Client: The target is a protein annotated as dinitrogenase iron-molybdenum cofactor, possibly just one domain.

Target sequence: MKIAIPSETDEGLKANVSFHFGRSPYFTIIDLENSEIKNIEIIKNPFSQNHGRPGQLPEFLKNLNVELIITGGMGQRAMSFFEQMGIKVISGVSGEIETVMKNLNLLK

My starting nanobody: EVQLVESGGGQVETGGSLRLSCQASGSPLSDYRVAWFRQRPGKEREFVATISRRDGSATYGSSVKGRFTISRDNAKSTVYLQMNSLKPEDTAVYYCYAFKGIDTSWGQGTQVTVSS

This is the structural model for those sequences.
């Protein structure tokens, strides 16, 4: 499972989950299997300084094979695009990525 | 440290074709994922296409799927965007973007103008 998490910093699991999905400076991309992290990649958000139309960032993430979004917040239009793409969204979380993932029972 | 230079832009009539090139230097392009973005006059940035690091798997934005093809030649450190069946709506500056984690680079852009 490939998870994308809008992130305030490039600190990986220690980064805070961003409340601003579309404008976050980074995405932390996690490959997760059997509650175990297989890979972490941090990327810059190519739309953070140059806002795209509501579907552009979702389409970019779909094209990176993302299957799940974990975010502090997300606008209704972005939520609708992910639903149409079959990508699950968990919204309304806060704090460090590692803690959030443990609280969601994704990590042991 | 990867440096990108786009070329191949220009003016073409509706229905025509262009091939854009993105030439990399400074680091092996095979270590990077590459994407094309475009920005139309007065509009926000749009995702066009992306290609994986090594195996060449490609995905496309919905507005160009079926008309555009991204490919890479790692031996020449070059990524291509073949643009077919061009429409006036495809008029934009096209940017090449290479990324490997937070190691990212943008090209300067190449203008594509599609006349009706």

Where does it sit?

Consultant: Across the target's I40–K44 strand, the following loop, and the helix carrying F60, N63 and L64. Numbering is sequential, not an antibody scheme. All structures and binding outcomes here are computed, not measured. Each mutant is compared with the template, the best design so far.

Client: Estimate whether T50G, R53Q and Y97L together improve, impair or maintain binding.

Consultant: They likely impair it. In the template, binder T50 rests on target N63, binder R53 pairs with target E41, and binder Y97 covers target P46. The mutant has no reliable pose, and no single change can be blamed.

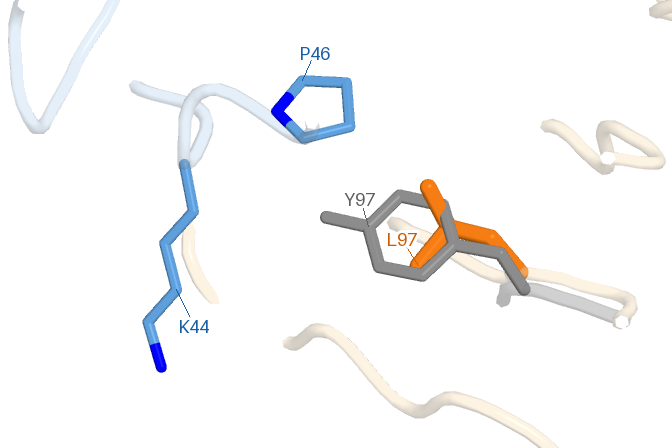
Y97L near target K44 and P46, with the old side chain gray, the new one orange and target residues blue. Throughout, dashed lines are the polar contacts of just the one model drawn; the text follows the consensus of the predictions, so the two can differ.

Client: Does I102D make the association less stable?

Consultant: Yes, it is predicted to. I102, in CDR3, lies against target D10, Y26, I42 and K44, and makes a backbone hydrogen bond with I42. Aspartate yields no dependable pose, plausibly because it brings negative charge to a partly hydrophobic patch beside D10.

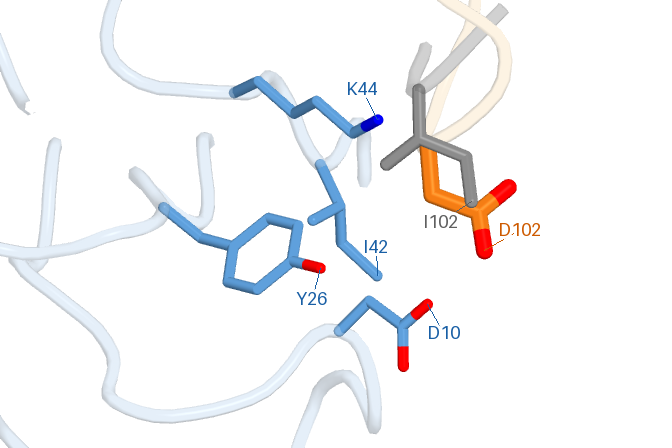
I102D with target D10, Y26, I42 and K44.

Client: What's the binding outcome of R33K, T50N and I102G?

Consultant: A predicted reduction, with no trustworthy placement. Lysine keeps the charge that R33 offers target E41, and asparagine stays polar near target N63. Glycine removes I102's side chain entirely, a reasonable suspect but not an isolated one.

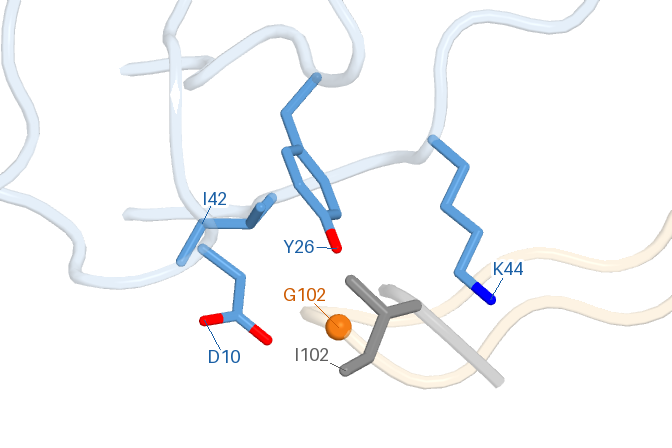
I102G with target D10, Y26, I42 and K44.

Client: Estimate the effect of G101N.

Consultant: It likely impairs binding. G101, in CDR3, hydrogen-bonds to target E41 through its backbone. Asparagine leaves the pose uncertain, so perhaps this template cannot easily accommodate a side chain there.

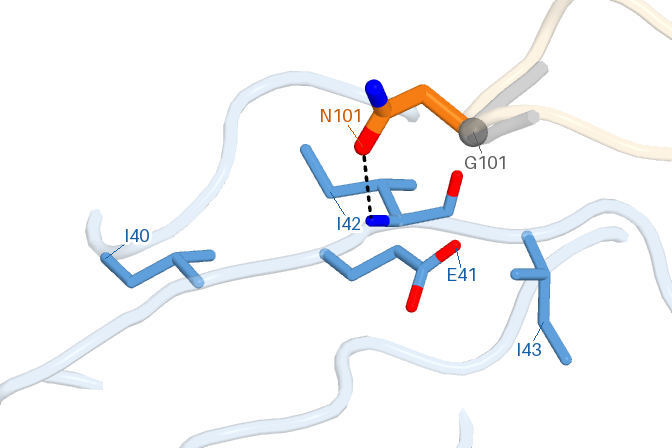
G101N beside target I40, E41, I42 and I43.

Client: Do F99H, G101N and T104E together destabilize the association?

Consultant: Yes, stability is expected to fall, and no clear pose emerges. Histidine is more polar than F99, which nestles against target I43, F60 and L64. Glutamate could complement target K44, which T104 touches, but G101N alone already hurts this template, obscuring both.

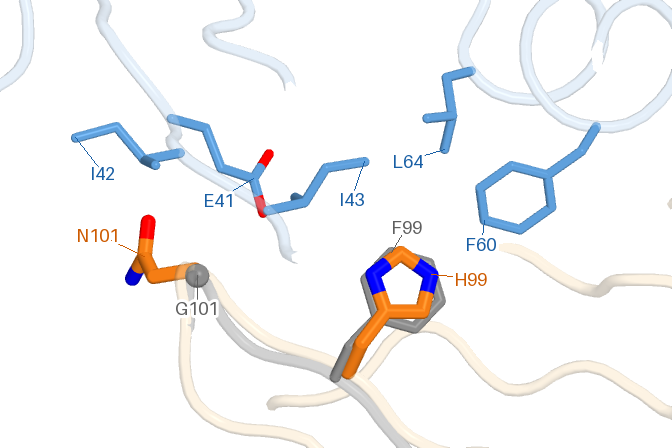
G101N and F99H with target E41, I42, I43, F60 and L64.

Client: What's the outcome of G101I?

Consultant: A reduction in predicted binding, with no convincing pose. Bulky, branched isoleucine may disturb the backbone geometry that lets G101 reach target E41.

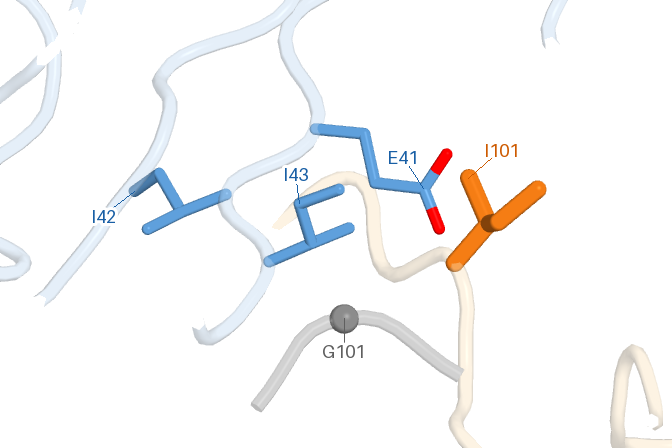
G101I laid onto the template's pose, beside target E41, I42 and I43.

Client: Estimate how D31L, R33Q and F99L affect binding.

Consultant: They likely impair it, leaving the placement unresolved. D31, in CDR1, has no steady contact to lose. Glutamine cannot form R33's salt bridge with target E41, and leucine offers the hydrophobic patch less surface than F99. Their contributions are inseparable.

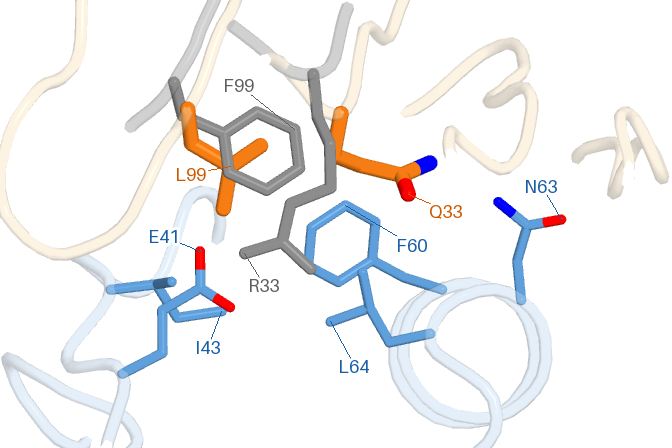
F99L and R33Q with target E41, I43, F60, N63 and L64.

Client: Does I102F make the association less stable?

Consultant: Yes, by prediction, and the pose becomes unreliable. Phenylalanine is hydrophobic like isoleucine, so the difficulty is probably fitting a broad, rigid ring against target Y26 and I42.

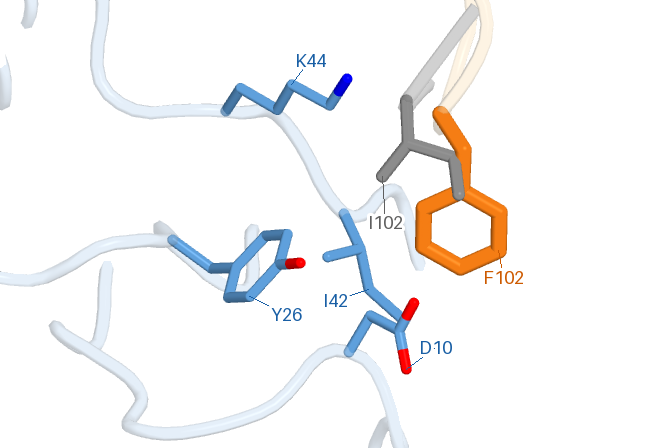
I102F with target D10, Y26, I42 and K44.

Client: What's the binding outcome of R53S?

Consultant: No meaningful predicted shift. This CDR2 arginine forms a salt bridge with target E41, whereas serine makes no lasting contact. That bridge appears dispensable, and the template stays.

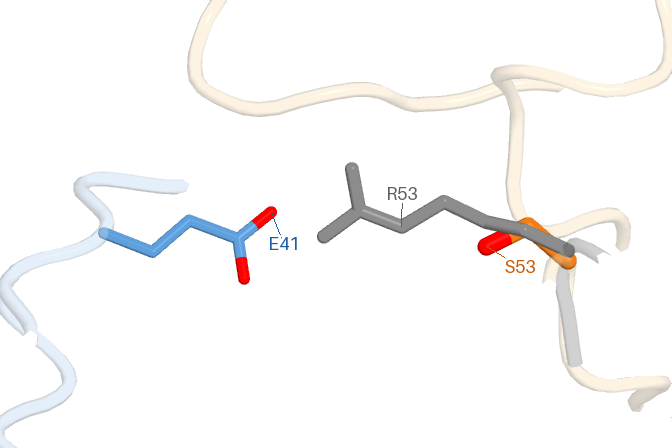
R53S with target E41.

Client: Estimate what T50S does.

Consultant: It likely maintains binding. Serine keeps threonine's contact with target N63 and adds a hydrogen bond to it. Binder E44 gains a bond to target R53's backbone, while binder Y60 loses one to N63. These may cancel, and the template keeps T50.

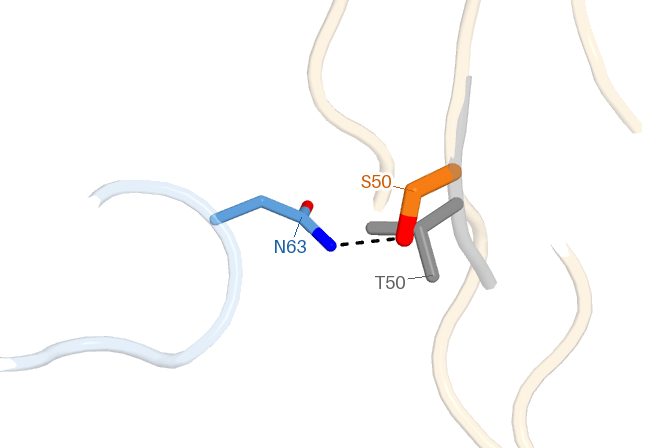
T50S with target N63.

Client: Does I102L destabilize the association?

Consultant: No, predicted stability is about the same. Leucine loses target K44 but keeps D10, Y26 and I42, including the backbone bond. Binder R45 gains a backbone bond with target H51. A similarly sized aliphatic side chain seems acceptable, though I102 stays.

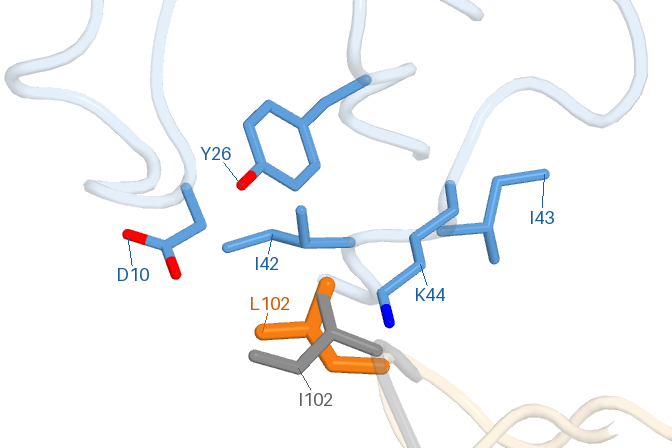
I102L with target D10, Y26, I42, I43 and K44.

Client: What's the outcome of R33Q, K100R and I102V?

Consultant: A predicted reduction, without a credible pose. Glutamine removes a charge facing target E41, which K100 only grazes, and valine shortens the side chain against target Y26 and I42. Either loss could matter, as could the new arginine.

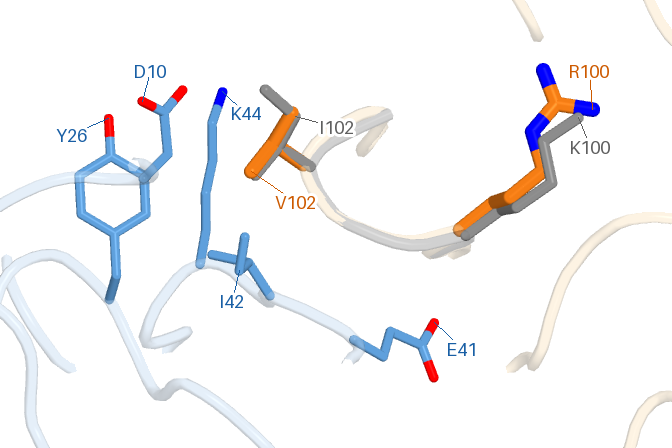
I102V and K100R with target D10, Y26, E41, I42 and K44.

Client: Estimate the effect of T59K.

Consultant: It likely improves binding. T59, in CDR2, hydrogen-bonds to target N63's side chain and backbone. Lysine gives up those bonds, and binder Y60 loses its own, but K59 still leans on N63 and hydrogen-bonds to target N65. The longer reach may explain the gain. This becomes the template.

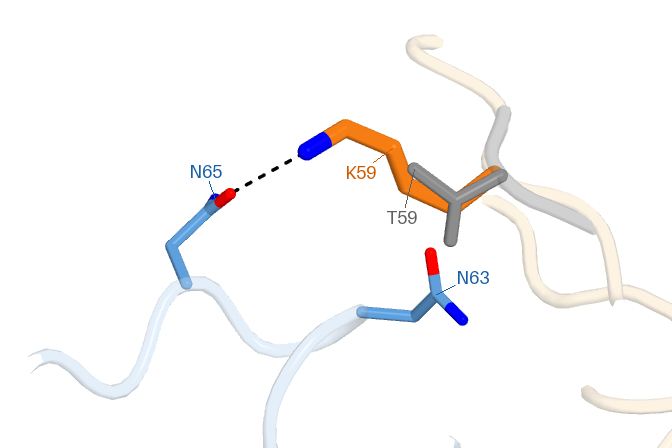
T59K with target N63 and N65.

Client: Does T50P make the association less stable?

Consultant: No, it is predicted to become more stable. T50 now only brushes target N63, as does proline, so the benefit looks indirect. Binder I51 settles against target F60 and N63, and binder E46 forms a salt bridge with target R53, while binder E44 and R45 lose some loop contacts. Proline may reshape the start of CDR2. The template takes P50.

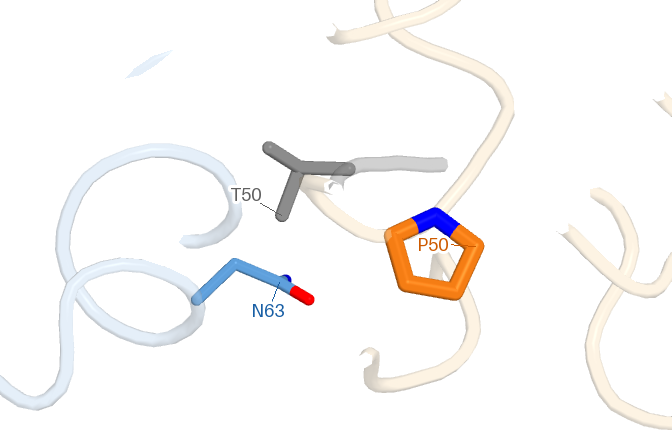
T50P with target N63.

Client: What's the binding outcome of R33I, R53H and G101N?

Consultant: A predicted improvement. I33 trades the salt bridge with target E41 for hydrophobic contact with target L64. Binder R53 hardly reaches target N65 in this template, whereas H53 meets L64 and hydrogen-bonds to target N63's backbone. N101 keeps the backbone bond to E41, lies against that residue, and adds a bond to target I42's backbone. Some contacts go, including binder F37's with target F60.

G101N alone hurts the starting design, so its effect probably depends on its surroundings. All three changes enter the template, sharing the credit.

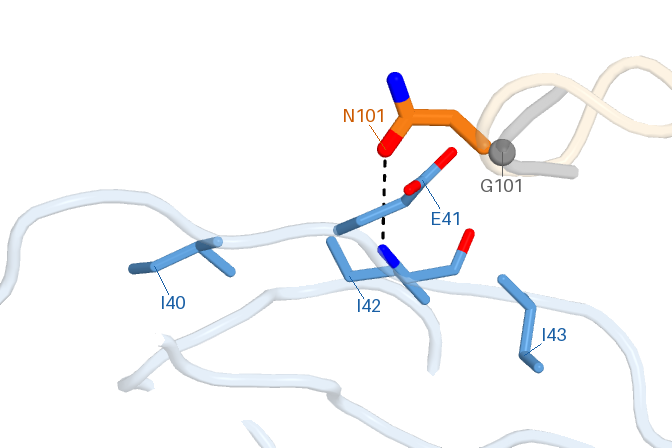
G101N beside target I40, E41, I42 and I43.

Client: Estimate whether T104D improves, impairs or maintains binding.

Consultant: It likely improves binding. T104, in CDR3, simply rests against target K44. Aspartate keeps that contact and adds a salt bridge, so charge complementarity is the probable reason. The earlier acidic change here, T104E, comes with two others and is no clean comparison. D104 is carried forward.

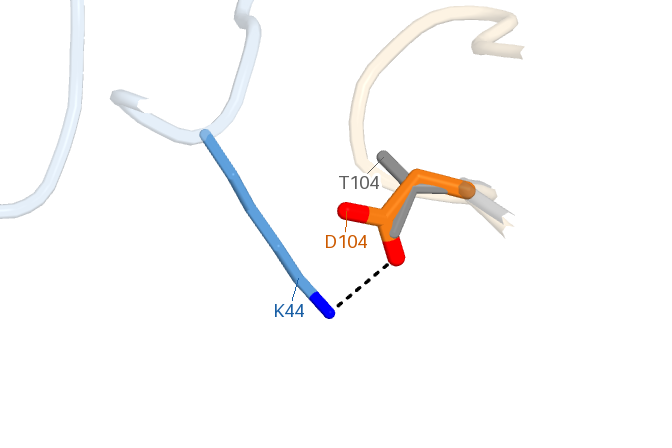
T104D with target K44.

Client: Which design is best overall?

Consultant: That one, carrying R33I, T50P, R53H, T59K, G101N and T104D. Its predicted binding is far better than the start's, and its modelled interface is confident.

Final sequence: EVQLVESGGGQVETGGSLRLSCQASGSPLSDYIVAWFRQRPGKEREFVAPISHRDGSAKYGSSVKGRFTISRDNAKSTVYLQMNSLKPEDTAVYYCYAFKNIDDSWGQGTQVTVSS

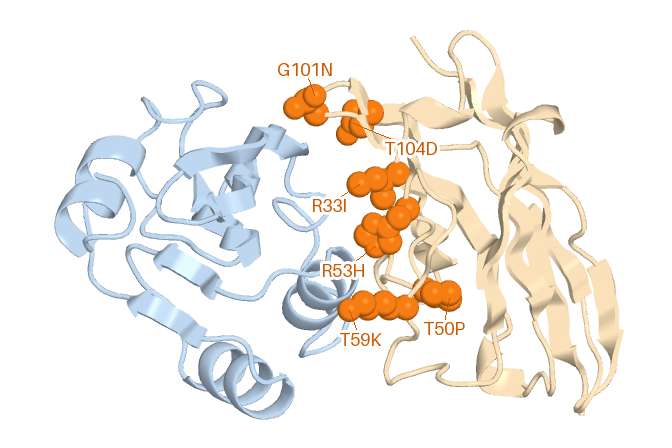
The final complex, target pale blue and binder pale orange, with changed side chains as orange spheres.

Client: What does this target want from a binder?

Consultant: The predictions favor hydrophobic cover for target I43, F60 and L64, supplied by binder F99, with I33 and I51 alongside. Along the target's strand, they favor isoleucine or leucine at binder 102, backbone-bonded to I42, and aspartate at 104 facing K44. Binder R54 supplies a salt bridge to target E41.

In CDR2, they favor proline at 50 and lysine at 59, reaching target N65. In the framework, binder F37 and F47 cover the target's loop and helix, while binder E46 pairs with target R53.

They argue against aspartate or phenylalanine at binder 102, and against replacing G101 alone in the starting design. N101 is favored only alongside I33 and H53, in a template already carrying P50 and K59.